Designing a minibinder for a Flavobacteriaceae FliL family protein

A methionine lies on one strand of our target, a flexible, greasy side chain in a site otherwise rich in polar ones. The target is a flagellar basal body-associated FliL family protein from Flavobacteriaceae, or possibly one domain of it, and the site takes in several strands and part of a helix.

Target sequence: MKKITLLLTLLILLNCKSKNDFEGQFLSVMETTTLDANGNTVEFNIGFTVEFEQTENQDCLVESKDELNSTLIEPMIRNVIRGYVGKLDNEGIETIDKEDVKAEINNQLSEGNISLNAKSFVDCPLKISMFTITRRN

The starting binder, 88 residues long: GYILRSPKAKMSKEKLKELVEKLKKEYGGLYDYDTAEHGNMIFVDFPDLSDEEQLEMMKKMKAEFIKALKEEGFDVDDDDVIIIPPNN

All structures here are computer models, and every effect on binding is a prediction, not a measurement. Each design is made from the best design so far and compared with it. Mutations are always in the binder.

1. Q: D45, on the binder's third strand, only grazes the target's N45. What does D45M do?

A: It is predicted to impair binding, so D45 stays. The methionine packs against the target's N45 and R136, and the binder's L30 and D32 pick up contacts too. These gains do not explain the result, though a greasy side chain may be poorly suited to such polar neighbours.

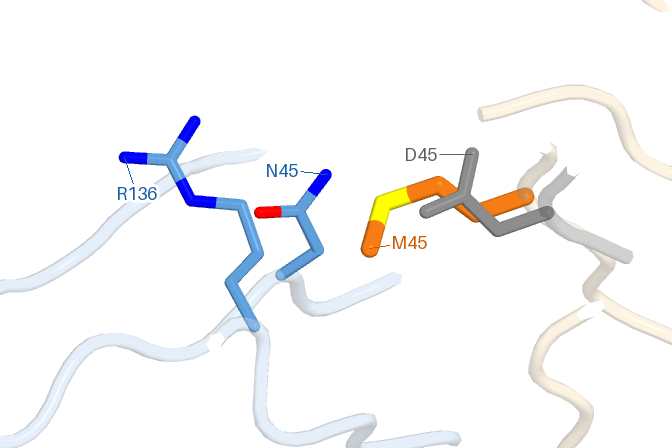
D45M beside the target's N45 and R136, with the old side chain gray, the new one orange and target residues blue. Throughout, dashed lines are the polar contacts of just the one model drawn; the text goes by what most predictions agree on, which may be fewer bonds.

2. Q: D34, on the binder's second strand, forms a salt bridge with the target's K102, packs against M130 and hydrogen bonds to the backbone of F131. It also sits near the like-charged E99. How does D34S fare?

A: It is far inferior by the score and is dropped. No reliable bound pose emerges. Serine is shorter and uncharged, so it probably cannot maintain the aspartate's set of interactions.

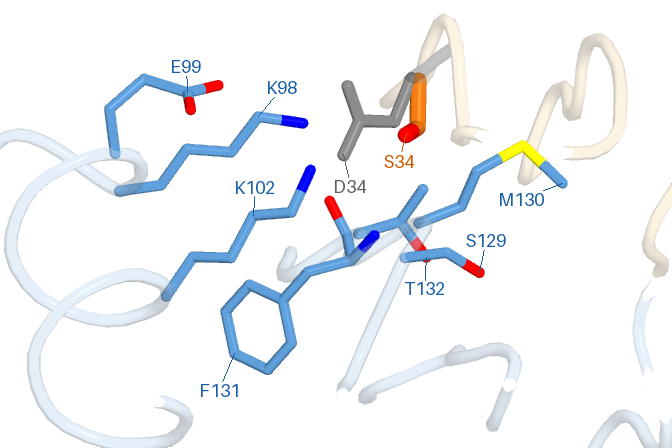
D34S overlaid on the earlier pose, near the target's E99, K102, M130 and F131.

3. Q: The binder's A36 sits in a loop against the target's S129 and M130. What happens with A36W?

A: The mutation is predicted to impair binding, and alanine stays. Tryptophan keeps both contacts and reaches the target's Q25 and E51. Elsewhere, the binder's D45 gains a salt bridge to R136 while its N87 leaves V29. The large ring may fit awkwardly on this mostly polar patch.

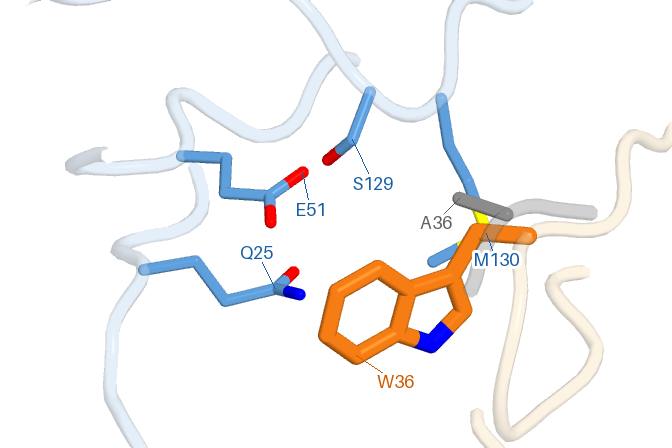
A36W with the target's Q25, E51, S129 and M130.

4. Q: G39, in the same binder loop, just brushes the target's M130. What is the effect of G39V?

A: It is predicted to impair binding severely and is set aside. The model cannot place this binder with confidence. Glycine allows backbone angles that valine resists, so the loop may need it to turn.

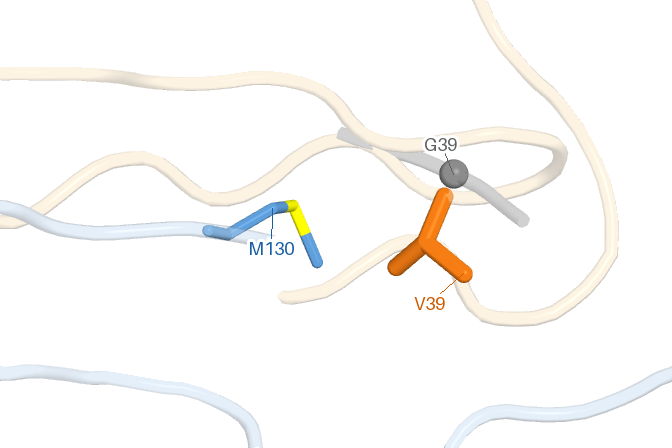
G39V overlaid on the earlier pose, beside the target's M130.

5. Q: L30, on the binder's second strand, has no consistent contact with the target. What does L30I do?

A: It is superior by the score and becomes the best design so far. Isoleucine packs against the target's T134, and the binder's M41 gains contacts with F131 and T132. Branching close to the backbone suits a strand and may bring a nonpolar surface within reach of the threonine.

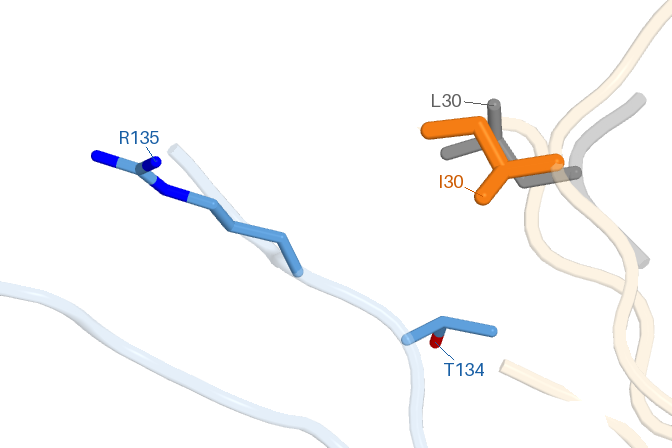
L30I near the target's T134 and R135.

6. Q: The binder's I30 now rests on the target's T134. How does I30D compare?

A: This design is inferior by the score, so isoleucine stays. Aspartate hardly reaches T134, the binder's M41 gives up its two new contacts, and its N87 loses a hydrogen bond to the target's V29 backbone. Although the binder's R5 now meets M130, the result suggests that nonpolar packing at position 30 is useful.

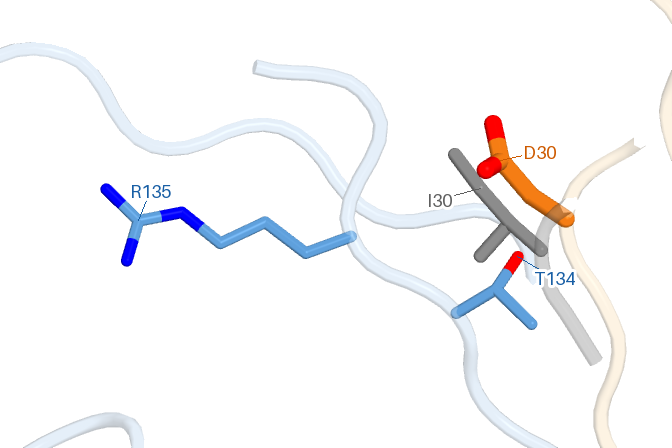
I30D near the target's T134 and R135.

7. Q: The binder's loop residue H38 hydrogen bonds to the target's E51, while N40, on the third strand, skims M130. What comes of H38N+N40S?

A: The pair is predicted to improve binding, and both mutations are carried forward. N38 hydrogen bonds to the target's Q25, T49, E51 and S129. S40 still only skims M130, and the binder's A36 loses its contact there. An amide can both donate and accept hydrogen bonds, a plausible match for this polar patch, but neither mutation is tested alone.

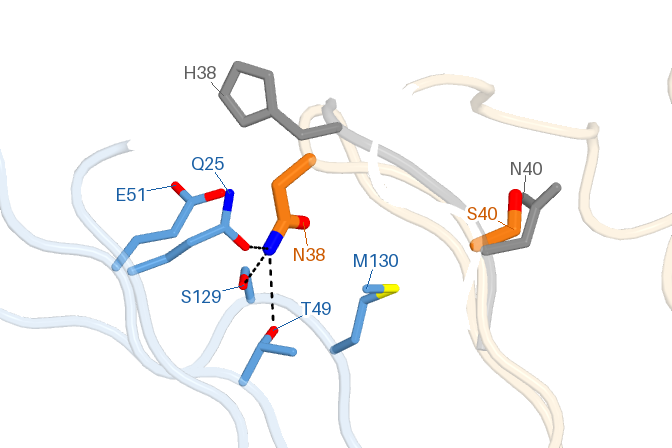
H38N+N40S with the target's Q25, T49, E51, S129 and M130.

8. Q: The binder's D34 lies between the target's K102 and E99, and its last residue, N88, has no lasting contact. What about D34K+N88R?

A: The design is far inferior by the score, and neither mutation is kept. No dependable pose is found. A lysine at 34 might be repelled by the target's K102, which would outweigh any attraction to E99, though a contribution from N88R cannot be excluded.

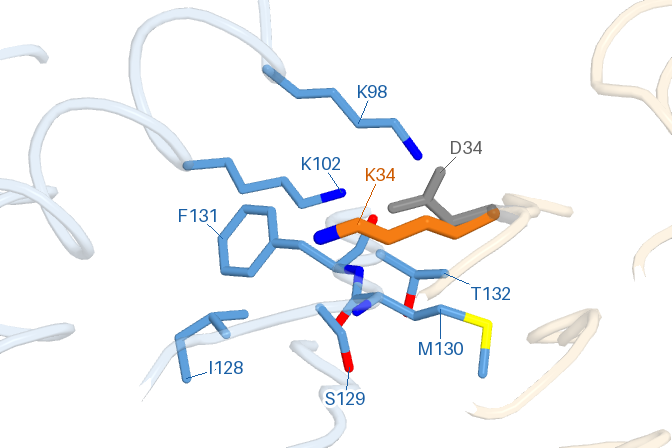
D34K overlaid on the earlier pose, near the target's K98, K102, M130 and F131.

9. Q: The binder's D34 engages both the target's K102 and the F131 backbone. What does D34E, with the same charge and one more carbon, do?

A: It is predicted to impair binding greatly and is discarded. Glutamate keeps the K102 salt bridge and M130 packing but loses the hydrogen bond to F131. The binder's K13, A36 and N38 also lose contacts with E99, S129 and T49, respectively. Charge alone seems insufficient: the longer side chain probably puts its carboxylate out of position.

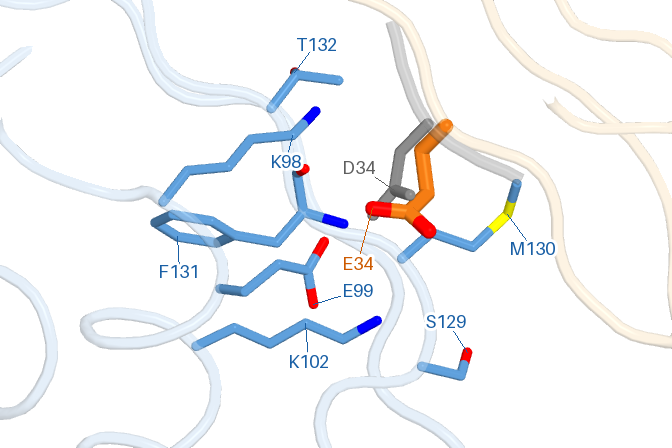
D34E with the target's E99, K102, M130 and F131.

10. Q: D32, on the binder's second strand, forms a salt bridge with the target's K98, packs against K98 and T132, and hydrogen bonds to the I133 backbone. How does D32N fare?

A: By the score it is far inferior, so aspartate stays. Asparagine keeps the I133 bond and hydrogen bonds to K98 and T134, but the salt bridge is gone. The binder's I30, M41 and F43 each lose a packing contact. Neutral hydrogen bonds apparently cannot replace the charge pair.

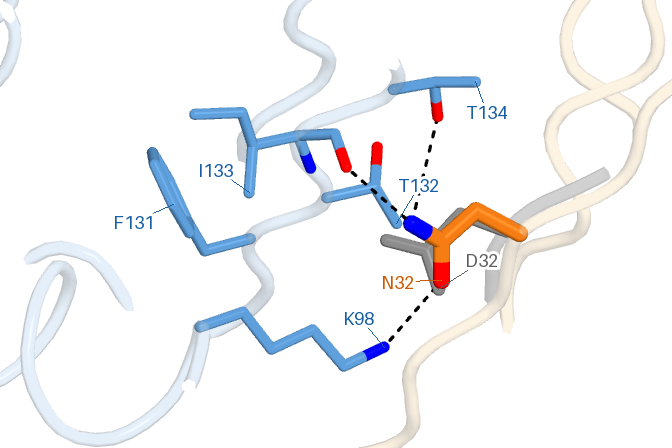
D32N with the target's K98, T132, I133 and T134.

11. Q: The binder's D34 has the target's K102, M130 and F131 as partners. What happens with D34N, similar in size but neutral?

A: Binding is predicted to be badly impaired, and the mutation is dropped. The binder has no trustworthy pose. Taken with serine and glutamate, this suggests that position 34 needs both the negative charge and the short reach of aspartate.

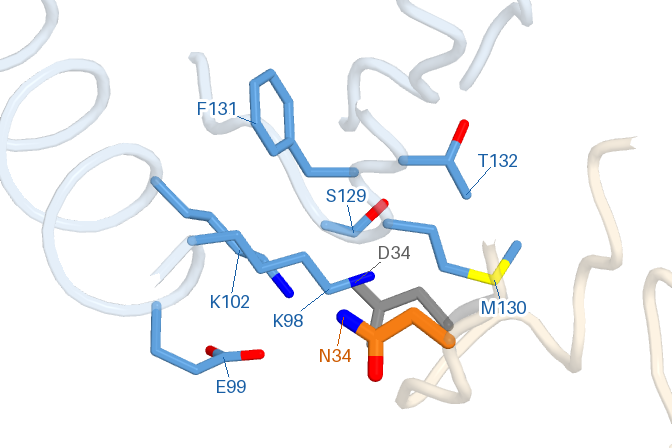
D34N overlaid on the earlier pose, near the target's E99, K102, M130 and F131.

12. Q: F43, on the binder's third strand, lies against the target's N45, T132 and T134. What does F43Q do?

A: It is predicted to improve binding and joins the best design so far. Glutamine hydrogen bonds to the target's N45 and G47 backbone and to T132 and T134, and packs against I46 and T132. The binder's M41 gains G47 and its D45 bonds to T134, while its I3 leaves L27. The amide probably satisfies polar groups that the phenyl ring could only cover.

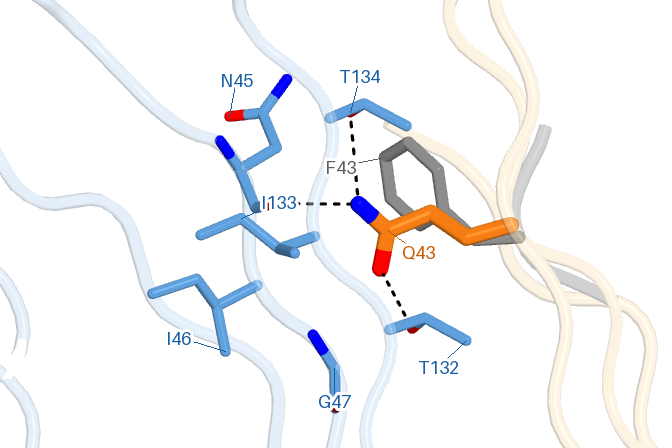
F43Q with the target's N45, I46, G47, T132 and T134.

13. Q: Y33, on the binder's second strand, makes a backbone hydrogen bond to the target's K98, and S40 lightly touches M130. How does Y33P+S40T compare?

A: It is far inferior by the score, and both mutations are discarded. Those two contacts survive, but the binder's I3, K13 and A36 lose the target's V29, E99 and S129, respectively. Proline may distort the strand between D32 and D34, although its effect cannot be separated from the threonine's.

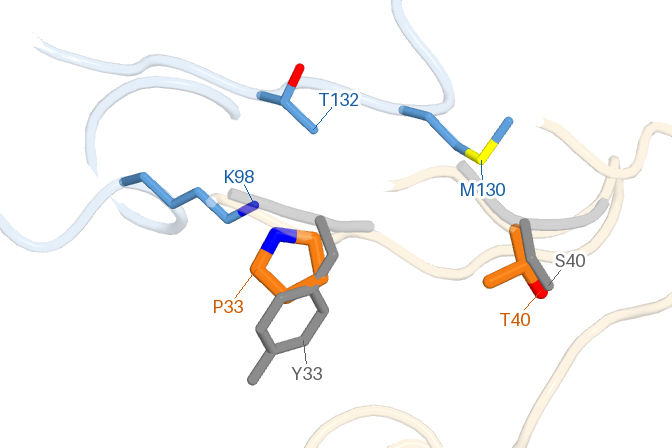
Y33P+S40T with the target's K98, M130 and T132.

14. Q: G1, the binder's first residue, makes glancing contact with the target's N45. What comes of G1S?

A: Predicted binding is about the same, and glycine stays. Serine hydrogen bonds to N45 and packs against it, while the binder's M41 loses the target's F48. A bond from a potentially mobile chain end may be worth little.

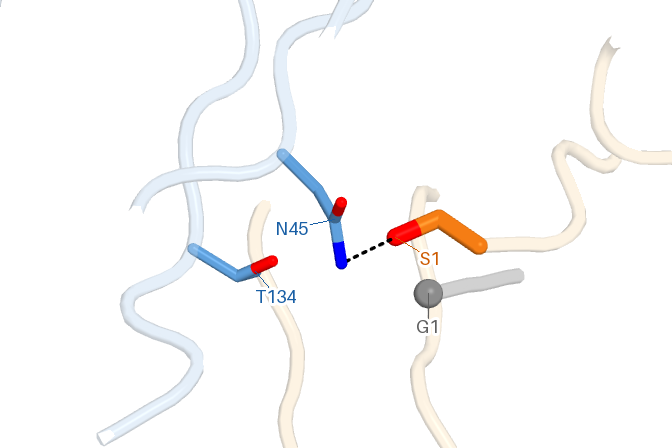
G1S near the target's N45 and T134.

15. Q: At the binder's other end, N88 now grazes the target's V29. What does N88E do?

A: The score is essentially unchanged, so the mutation is not adopted. Glutamate finds no steady partner on the target, consistent with a position at the fringe of the interface.

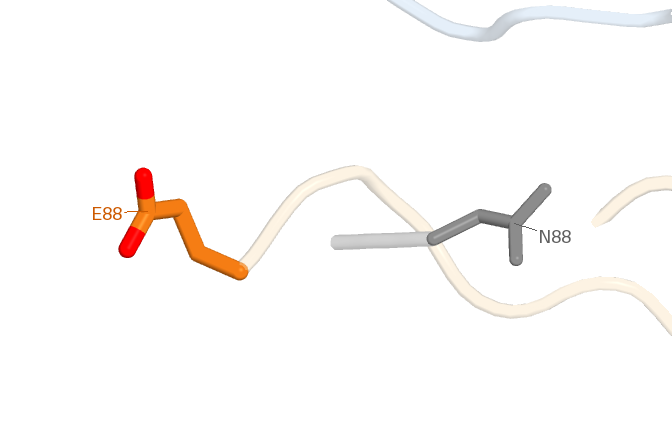
N88E with the old binder overlaid on the new pose and no target residue close enough to draw.

16. Q: On the binder's third strand, M41 packs against the target's G47, F48, M130 and T132, while Q43 bonds to N45, G47, T132 and T134. What is the effect of M41Q+Q43W?

A: The pair is predicted to impair binding severely and is not kept. No convincing complex forms in the model. One mutation makes a packing residue polar and the other replaces a hydrogen-bonding amide with a bulky ring, so either or both could be responsible.

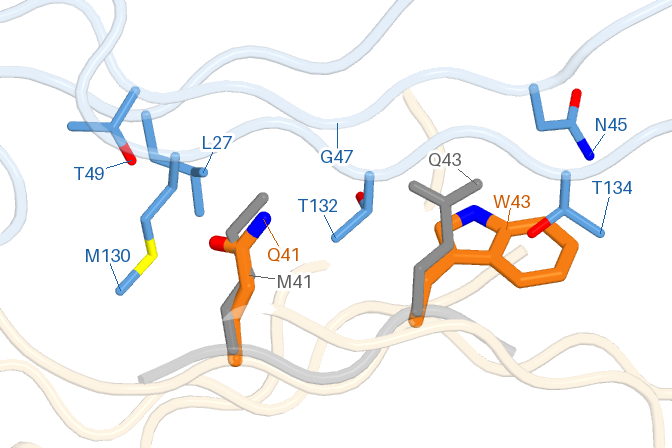
M41Q+Q43W with the target's N45, G47, M130, T132 and T134.

17. Q: The binder's D32 pairs with the target's K98 and bonds to the I133 backbone, while T35, on the same strand, hardly meets M130. How does D32L+T35L fare?

A: It is far inferior by the score and is dropped. The bound pose is too uncertain to read. Leucine at 32 offers neither a charge nor side-chain hydrogen bonds, which fits the result for D32N, but T35L may also contribute.

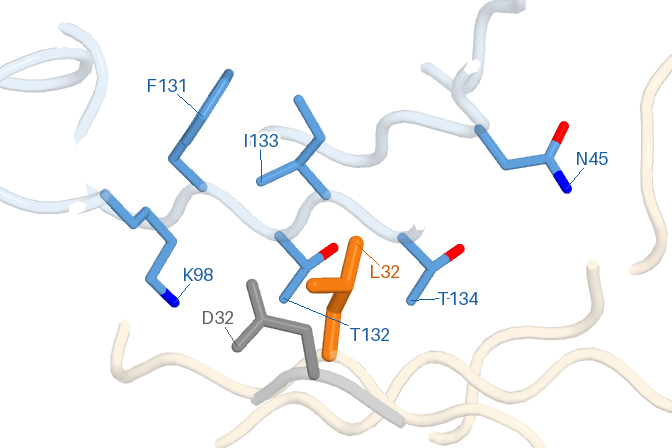
D32L overlaid on the earlier pose, near the target's K98, T132, I133 and T134.

18. Q: The binder's A36 rests against the target's S129 and M130. What happens with A36S?

A: The two designs are about level by the score, and alanine stays. Serine keeps both contacts. The binder's I3 regains L27, but its N38 loses hydrogen bonds to Q25 and T49 and its packing against E51. Alongside A36W, this suggests that small size matters more here than polarity.

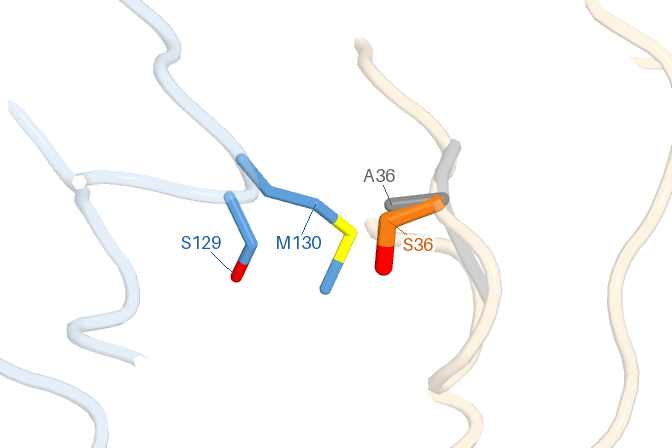
A36S beside the target's S129 and M130, with the old binder overlaid on the new pose.

The best design overall comes from design 12 and carries L30I+H38N+N40S+F43Q. It is far superior to the start by the score, and its interface is predicted with confidence.

Final sequence: GYILRSPKAKMSKEKLKELVEKLKKEYGGIYDYDTAENGSMIQVDFPDLSDEEQLEMMKKMKAEFIKALKEEGFDVDDDDVIIIPPNN

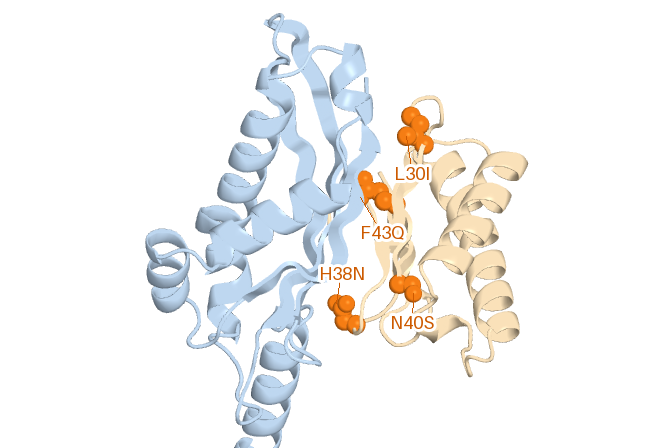
The final complex, with the target pale blue, the binder pale orange and side chains that differ from the start as orange spheres.

So what does this target want? The predictions most strongly favor two aspartates on the binder's second strand. D32 pairs with the target's K98 and bonds to the I133 backbone, while D34 pairs with K102 and bonds to the F131 backbone. Avoid neutralizing either, or lengthening the side chain at 34.

On the target's polar strand surfaces, the predictions favor amides: the binder's Q43 among N45, G47, T132 and T134, and its N38, introduced together with S40, among Q25, T49, E51 and S129. Nonpolar packing comes from the binder's I30 against T134 and its M41 against F48, M130 and their neighbours, though M41 is never changed alone.

In the binder's loop, the models prefer a small residue at 36 and glycine at 39. They discourage methionine at 45 and aspartate at 30, and warrant caution with proline at 33. The single mutations at the chain ends make little predicted difference.